The target is D-threonate kinase from Acetonema longum: MVAGSVSSVTRGQIDRLLQDGYQLVEIEVSEYLPWREAQALPLLAQLEERLSQGQKLVIASGYQPEAVERAKQAGAKLGLGAVQVSELIAQMLGWLGANLLNKQEVTGVVLTGGDTAVAVCRALGVTGIHILEEIAPGIPLGLMTTNGGKTLKVVTKAGAFGNPDALVKASHKLQQRM

The starting design is a 76-residue minibinder: QEYIDFDGQADEIKDLLRNMSEDDLQYLKDFFKENGMDLDEDMTPEEFREKMIDNINDVLIMGGVRILQKVQKRRR

Predicted structure:
Amino acid sequence: MVAGSVSSVTRGQIDRLLQDGYQLVEIEVSEYLPWREAQALPLLAQLEERLSQGQKLVIASGYQPEAVERAKQAGAKLGLGAVQVSELIAQMLGWLGANLLNKQEVTGVVLTGGDTAVAVCRALGVTGIHILEEIAPGIPLGLMTTNGGKTLKVVTKAGAFGNPDALVKASHKLQQRM
Amino acid sequence: QEYIDFDGQADEIKDLLRNMSEDDLQYLKDFFKENGMDLDEDMTPEEFREKMIDNINDVLIMGGVRILQKVQKRRR
Repeated sequence: MVAGSVSSVTRGQIDRLLQDGYQLVEIEVSEYLPWREAQALPLLAQLEERLSQGQKLVIASGYQPEAVERAKQAGAKLGLGAVQVSELIAQMLGWLGANLLNKQEVTGVVLTGGDTAVAVCRALGVTGIHILEEIAPGIPLGLMTTNGGKTLKVVTKAGAFGNPDALVKASHKLQQRM
Repeated sequence: QEYIDFDGQADEIKDLLRNMSEDDLQYLKDFFKENGMDLDEDMTPEEFREKMIDNINDVLIMGGVRILQKVQKRRR
């Protein structure tokens, strides 16, 4: 799962997912500004290793609200506005998500937040999602194909949408054979 | 038909939102609120329209133009 800014509703949904064996990866964005991919190569290698061990990851840049504020303050010191910082967060999560999803072991993903979802998909070269069904109203399950020809199952969820178990339900749908 | 197009549907969704009646906007607001979106009870239909346009990627990933077309086709 890849999540940028995290509402209180989404945080509760993530907490239920962590109770179902997912591991939280909190990204401290302030440590990666100004954004350059080379700075995150060690992080990427660690996350790739954890995925190869069979861990299920929740990658979030704003699980704690204070992390978002630290990122904005660090950006302000570099002359960046809040919008520019949000765009860099999406760019970073898009890069991390795309590299992790290109691993052969990964077949599905949950993307939360519209800006994060678009950033991950664009980094994968995905231009659209073929909708298969809705897990709940406004929470589609679909298929997407990367530039490299890999087909991935995807669930997208807008910010505060869904019941407290929405992400657990999405996870179970992604694990079902299609 | 059952497709989210990241490159093409955002402008179409904005146009649909701009042309929605206040009644259709209220229905969409109630639908989103019932499904967990945290929307102020006092938010006017026009404020809701602007919020959705300002957060177009969230609307897009909910199903693209499909979700808005459902509202318009529901006819009372």

The site has three parts. An exposed target strand, from Gly128 to Ile131, pairs with the binder's N-terminal segment, with binder Phe6 lying beside it. A shallow surface around target Gly114, Ala117, Thr156 and Ala158 receives Asn57, Asp58, Ile61 and Met62 from the binder's fourth helix. Target loops bearing Pro137 and Phe161 meet the binder's second helix and the loop after it.

All structures and binding effects described here are computed, and none has been measured. Each step makes replacements in the reference, the best design so far, and is compared with it. Residues numbered above 100 always belong to the target.

## Step 1: The fourth helix

Ile61→Leu + Met62→His is predicted to diminish binding. In the starting design, Ile61 fits against target Gly114, Ala117, Thr156 and Lys157, while Met62 reaches Gly138, Ala158 and Phe161. The variant cannot be placed reliably on the target, so its contacts are unknown. Altered branching and a polar ring may both suit this close-fitting surface poorly.

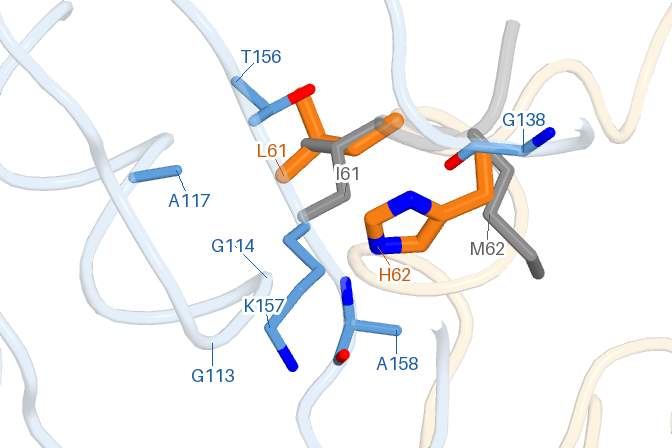
Ile61→Leu + Met62→His near Gly114, Thr156 and Ala158, with old side chains gray, new ones orange and target residues blue. Dashes in these pictures mark polar contacts in a single prediction; the discussion ignores those that don't recur across predictions.

## Step 2: Hydrophobic exchanges

Predicted affinity is lower with Phe31→Met + Ile61→Phe + Met62→Leu. The replacements remove the second-helix ring that rests on target Pro137 and reshape the fourth helix's contact face. No dependable binding geometry emerges, but since all three positions stay nonpolar, hydrophobicity alone appears insufficient.

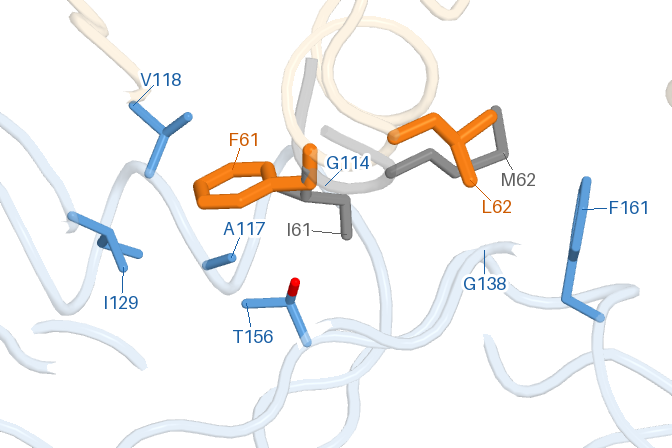
Ile61→Phe + Met62→Leu beside target Ala117, Thr156 and Phe161.

## Step 3: Two loops and the first helix

With Glu2→Pro + Leu16→Lys + Gly63→Asp, predicted binding is improved. Pro2 keeps the main-chain hydrogen bond to target Ile131 and adds packing against it. Asp63 also lies against Ile131, which glycine only grazed, while position 16 has no lasting target contact in either form. Fuller cover of Ile131 may explain the gain, even though binder Phe6 loses touch with Val118. This design becomes the reference.

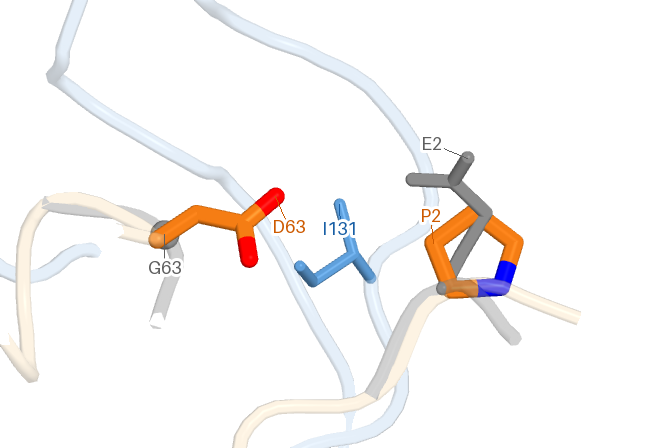
Glu2→Pro + Gly63→Asp around target Ile131.

## Step 4: The strand and the second helix

Ile4→Val + Phe32→Ser is predicted to be very harmful. Val4 preserves the main-chain bond to target Ile129 and the contact with Ile131. Ser32, however, scarcely reaches Phe161, against which the phenylalanine ring rested, and binder Asp63 parts from Ile131. Lost aromatic packing is a plausible cause, though the shorter valine may contribute.

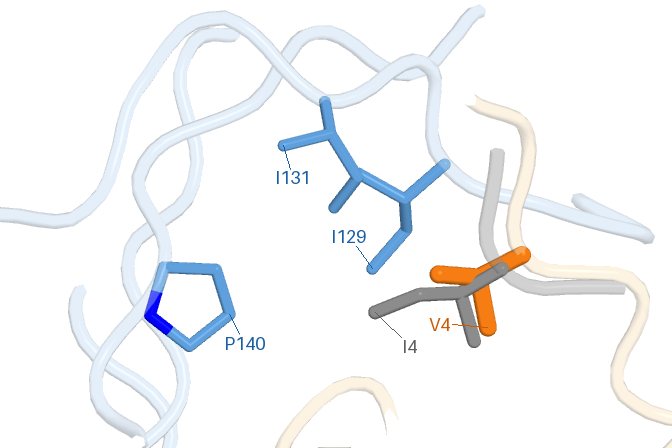
Ile4→Val with target Ile129, Ile131 and Pro140.

## Step 5: Positions 38, 60 and 61

Predicted binding is reduced by Asp38→Tyr + Leu60→Phe + Ile61→Met. Phe60 and Met61 both gain packing against target Val118, while Tyr38 finds no stable partner. Elsewhere, binder Tyr3 loses a hydrogen bond to Gly128, Met62 leaves Ala158 and Asp63 leaves Ile131. The new contacts seem to come at the expense of the surrounding fit.

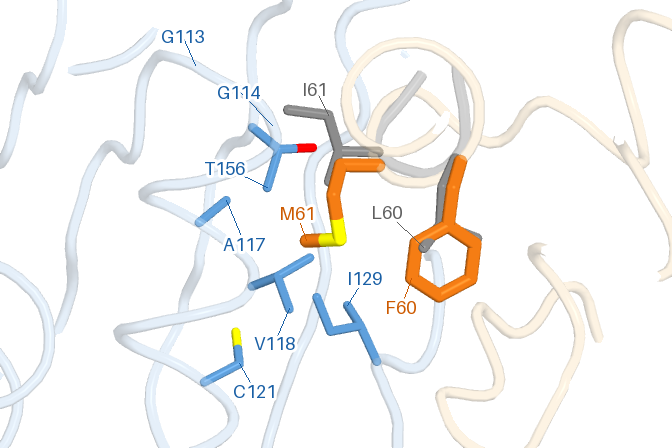
Leu60→Phe + Ile61→Met near target Gly114, Ala117 and Val118.

## Step 6: Positions 2 and 57

Pro2→Phe + Asn57→Ser lowers predicted affinity. Phe2 makes the same kinds of contact with target Ile131 as proline. Ser57 retains the hydrogen bond to Asp115 and sits against it and Gly114, but no longer touches Val118. Asparagine's extra reach may matter, as may proline's restraint of the backbone.

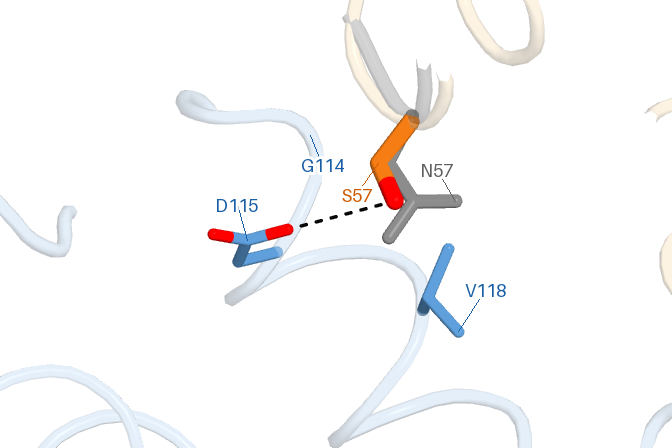
Asn57→Ser beside target Gly114, Asp115 and Val118.

## Step 7: Positions 4 and 58

Predicted binding falls sharply with Ile4→Val + Asp58→Pro. In the reference, Asp58 hydrogen-bonds to the backbone of target Gly114 and rests against Ala158. The variant's position on the target is uncertain, but proline cannot supply that side-chain bond and tends to distort helices. Valine at position 4 has now appeared in two large losses and may share responsibility.

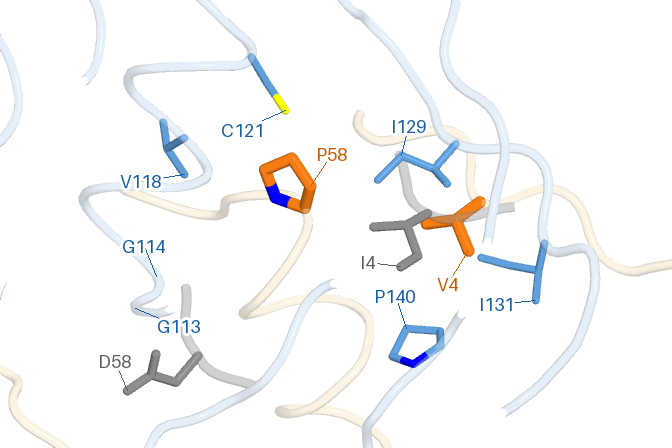
Ile4→Val + Asp58→Pro with target Gly114, Ile129 and Ile131.

## Step 8: The interface margins

Asp38→Glu + Ile67→Val is predicted to be harmful. Loop residue 38 trades a glancing contact with target Ala160 for one with target Ser8, and residue 67, in the fifth helix, still only brushes Gly138. The cost may be indirect: binder Arg66 loses its salt bridge to Glu134, and Asp63 its packing against Ile131.

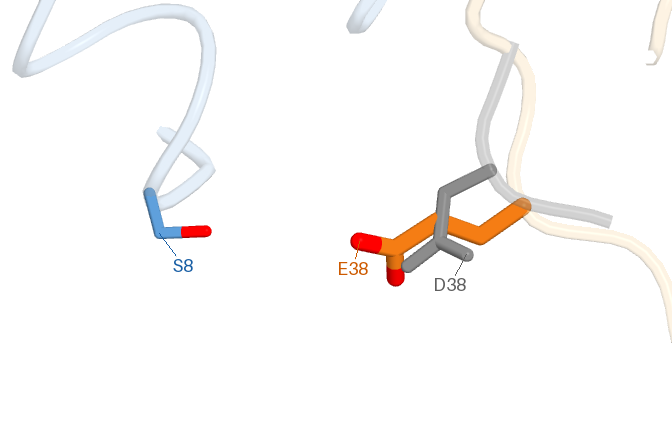
Asp38→Glu next to target Ser8.

## Step 9: The strand and position 57

With Tyr3→Phe + Ile4→Thr + Asn57→Ser, predicted affinity is much lower. Reference Tyr3 hydrogen-bonds to the backbone of target Gly128, which a phenylalanine side chain cannot do, and threonine brings polarity where Ile4 meets nonpolar Ile131. Serine again shortens position 57. These explanations remain tentative because the modelled complex is unreliable.

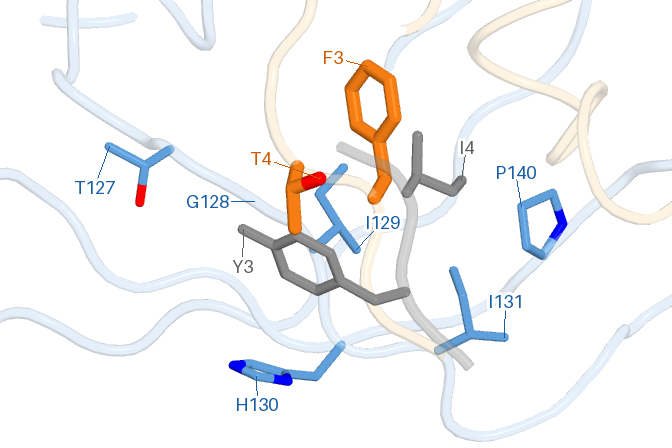
Tyr3→Phe + Ile4→Thr along target Gly128, Ile129, His130 and Ile131.

## Step 10: Positions 38 and 59

Asp38→Met + Val59→Ile is predicted to boost binding. Where aspartate only skimmed target Ala160, Met38 forms a main-chain hydrogen bond with it and packs against target Val9. Residue 59 has no persistent target contact before or after, although nearby Ile61 regains the Lys157 contact it had at the start. The better-seated loop is a likely contributor, with Ile59 possibly acting within the binder. Both replacements enter the reference.

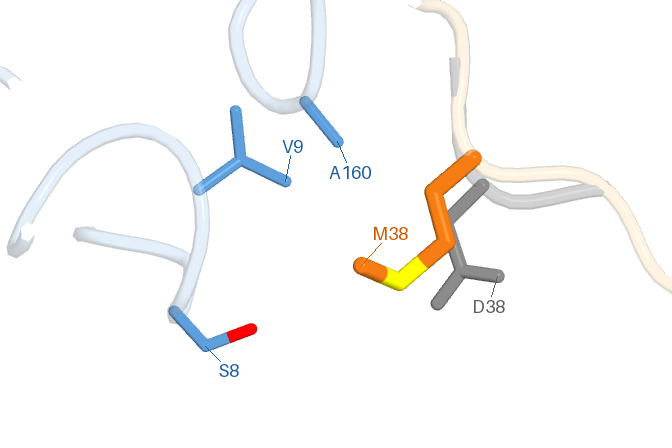
Asp38→Met with target Ser8, Val9 and Ala160.

## Step 11: Positions 38, 61 and 62

Met38→Asp + Ile61→Leu + Met62→Thr greatly reduces predicted binding. The return to aspartate gives up target Val9 and the Ala160 hydrogen bond, while Leu61 loses Lys157 and Thr62 loses Ala158. Binder Asp63 also comes close to the similarly charged Glu134. A salt bridge gained between binder Asp7 and Arg122 apparently cannot offset all this.

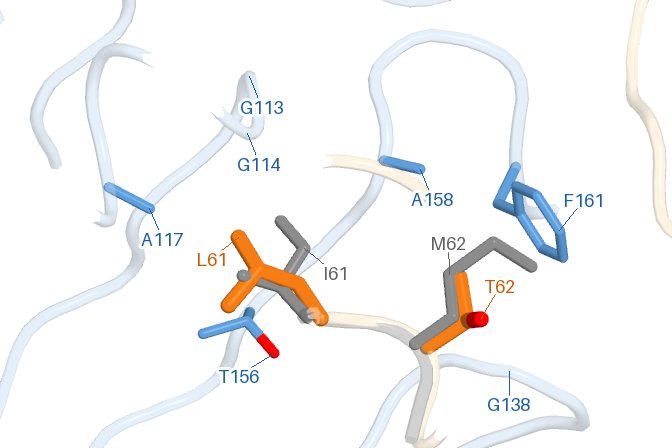
Ile61→Leu + Met62→Thr near target Thr156, Ala158 and Phe161.

## Step 12: Positions 7 and 61

Predicted affinity drops with Asp7→Asn + Ile61→Leu. Binder residue 7 only grazes target Thr127 in either form, though neutralizing it may weaken attraction to Arg122. Leu61 keeps the backbone hydrogen bond to Thr156 but again lacks the Lys157 contact, suggesting that the placement of the side-chain branch matters.

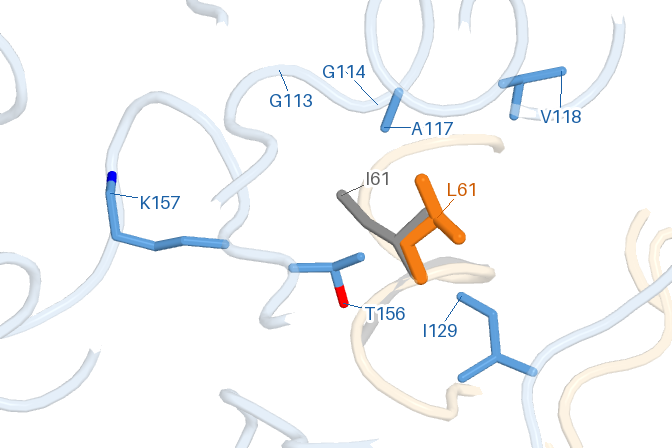
Ile61→Leu among target Gly114, Ala117, Thr156 and Lys157.

## Step 13: Positions 2 and 61

Pro2→Glu + Ile61→Leu is expected to diminish binding. Glu2 retains the hydrogen bond and packing with target Ile131, and binder Asp7 gains a salt bridge to Arg122. Leu61 once more loses Lys157. Its recurrence with different companions strengthens the case for isoleucine, although removing proline may carry its own cost.

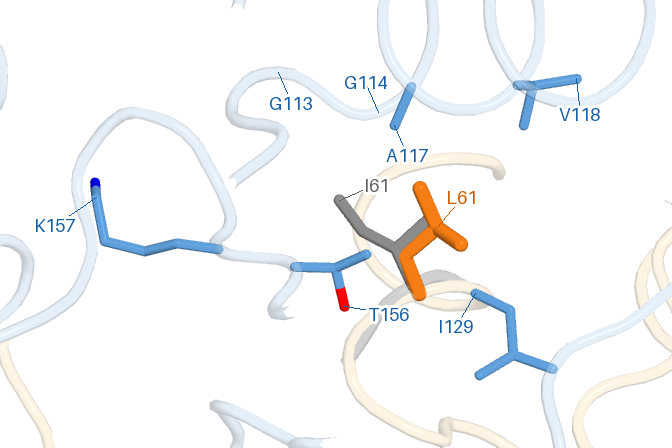
Ile61→Leu with target Ala117, Val118, Thr156 and Lys157.

## Step 14: Positions 6 and 35

For Phe6→Tyr + Asn35→His, predicted binding is reduced. Tyr6 stays against target Cys121 and Thr127 to Ile129 but loses Val126. His35 preserves the packing against Pro137 and Phe161 and adds a main-chain bond to Gly162, and binder Ile4 and Asp7 also gain contacts. The contacts do not clearly explain the loss, though the tyrosine hydroxyl may be awkward to bury.

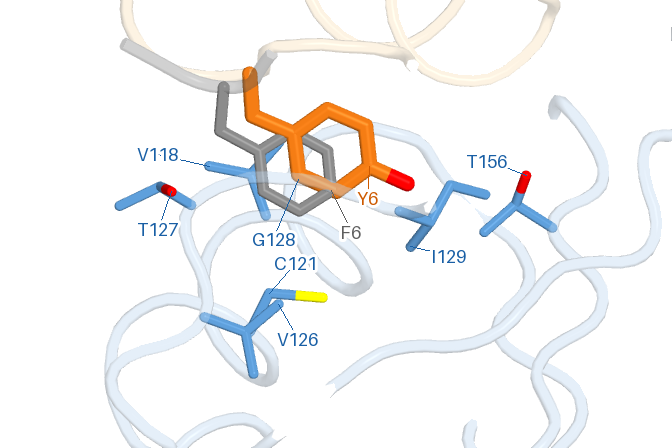
Phe6→Tyr beside target Cys121, Val126 and Ile129.

## Step 15: The second helix and its loop

Lys33→Leu + Met38→Gln is predicted to be helpful. Gln38 keeps both the packing against target Val9 and the main-chain bond to Ala160, so these do not require methionine. Residue 33 makes no sustained target contact in either form, while binder Asp58 gains a hydrogen bond to the backbone of Gly159. A subtle reseating may underlie the gain, but neither replacement can be singled out. Both are carried into the new reference.

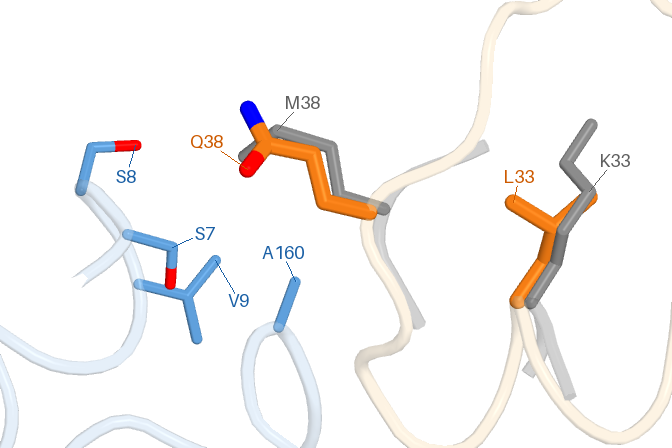
Lys33→Leu + Met38→Gln, shown with target Ser8, Val9 and Ala160.

## Step 16: Positions 6 and 62

Predicted affinity is far lower with Phe6→Tyr + Met62→Leu. Tyr6 again loses target Val126, along with a backbone hydrogen bond to Arg122. Leu62, like threonine earlier, misses Ala158. Despite some new contacts elsewhere, binder Phe31 leaves Pro137, and the bonds from Gly36 to Gly162 and Asp58 to Gly159 disappear. Modest changes of shape seem to spread across the interface.

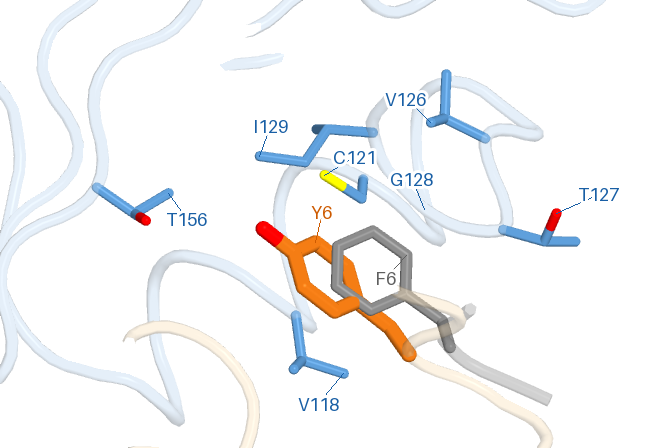
Phe6→Tyr near target Val118, Cys121 and Val126.

## Step 17: Positions 1, 6 and 58

Gln1→Phe + Phe6→Ile + Asp58→Ser is predicted to diminish binding severely. Residue 1 remains peripheral. Ile6 loses target Val118, Val126 and Gly128 and the bond to Arg122, while Ser58 makes neither of aspartate's bonds to Gly114 and Gly159. Hydrogen bonds from binder Tyr3, Gly36 and Gln38 also go. The smaller side chains at 6 and 58 probably fall short of their partners.

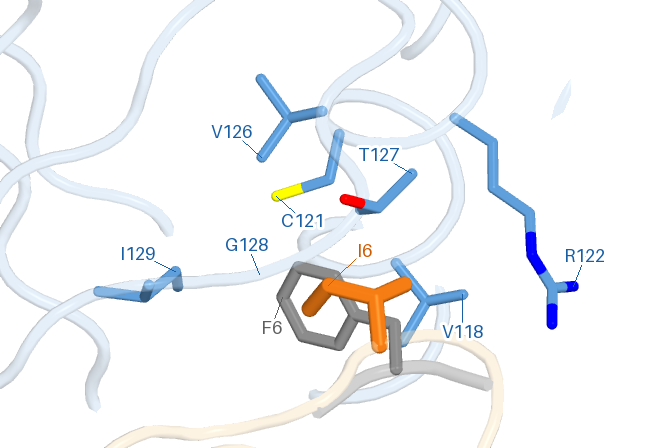
Phe6→Ile with target Val118, Cys121, Arg122 and Val126.

## Step 18: Positions 2, 58 and 63

With Pro2→Phe + Asp58→Glu + Asp63→Glu, predicted binding is strongly reduced. Phe2 keeps its main-chain bond to target Ile131 but loses the packing. Glu58 maintains the bonds to Gly114 and Gly159, and Glu63 reaches Pro140 while approaching negatively charged Glu134. Binder Gly36 and Gln38 lose their main-chain bonds to the target. The longer acids may introduce repulsion and displace the binder.

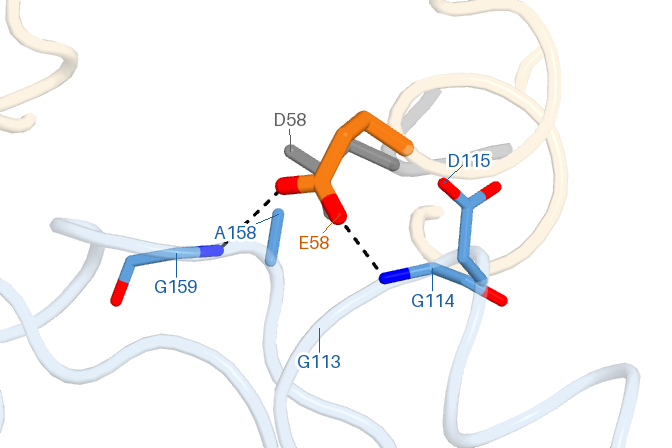
Asp58→Glu beside target Gly113, Gly114, Ala158 and Gly159.

## What the predictions favor

The best design is the reference from step 15, with predicted binding much improved over the start. It carries Glu2→Pro + Leu16→Lys + Lys33→Leu + Asp38→Gln + Val59→Ile + Gly63→Asp.

Its sequence is: QPYIDFDGQADEIKDKLRNMSEDDLQYLKDFFLENGMQLDEDMTPEEFREKMIDNINDILIMDGVRILQKVQKRRR

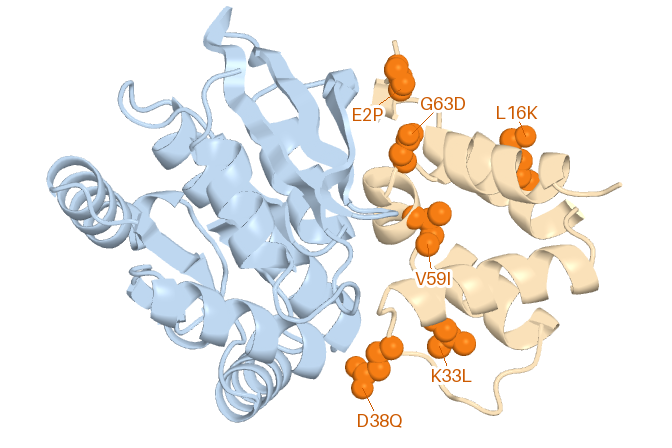
The whole final complex, with the target pale blue, the binder pale orange and side chains that differ from the start as orange spheres.

Replacements always come in groups here, so preferences at single positions are inferences. Along the target's exposed strand, the predictions favor main-chain pairing supported by binder Pro2, Tyr3 and Ile4, with Asp63 helping to cover Ile131. Position 6 appears to need an unsubstituted aromatic ring against Cys121, Val126 and Ile129, since designs with tyrosine or isoleucine fare worse.

On the fourth helix, they favor precise shapes: Asn57 to span Asp115 and Val118, a short carboxylate at 58 to bond with the target's glycine backbones, β-branched Ile61, and flexible Met62 to reach both Ala158 and Phe161. At the target's loops, they favor keeping binder Phe31 and Phe32, with a long, uncharged side chain such as glutamine or methionine at 38 against target Val9. Binder Arg66 supplies a positive partner for Glu134.

The predictions argue against proline in the fourth helix, small polar replacements for nonpolar contact residues, an acid at 38 and a longer acid near Glu134. Even conservative exchanges at 6, 58, 61 and 62 accompany lower predicted affinity, so side-chain length and branching deserve as much care as chemical class.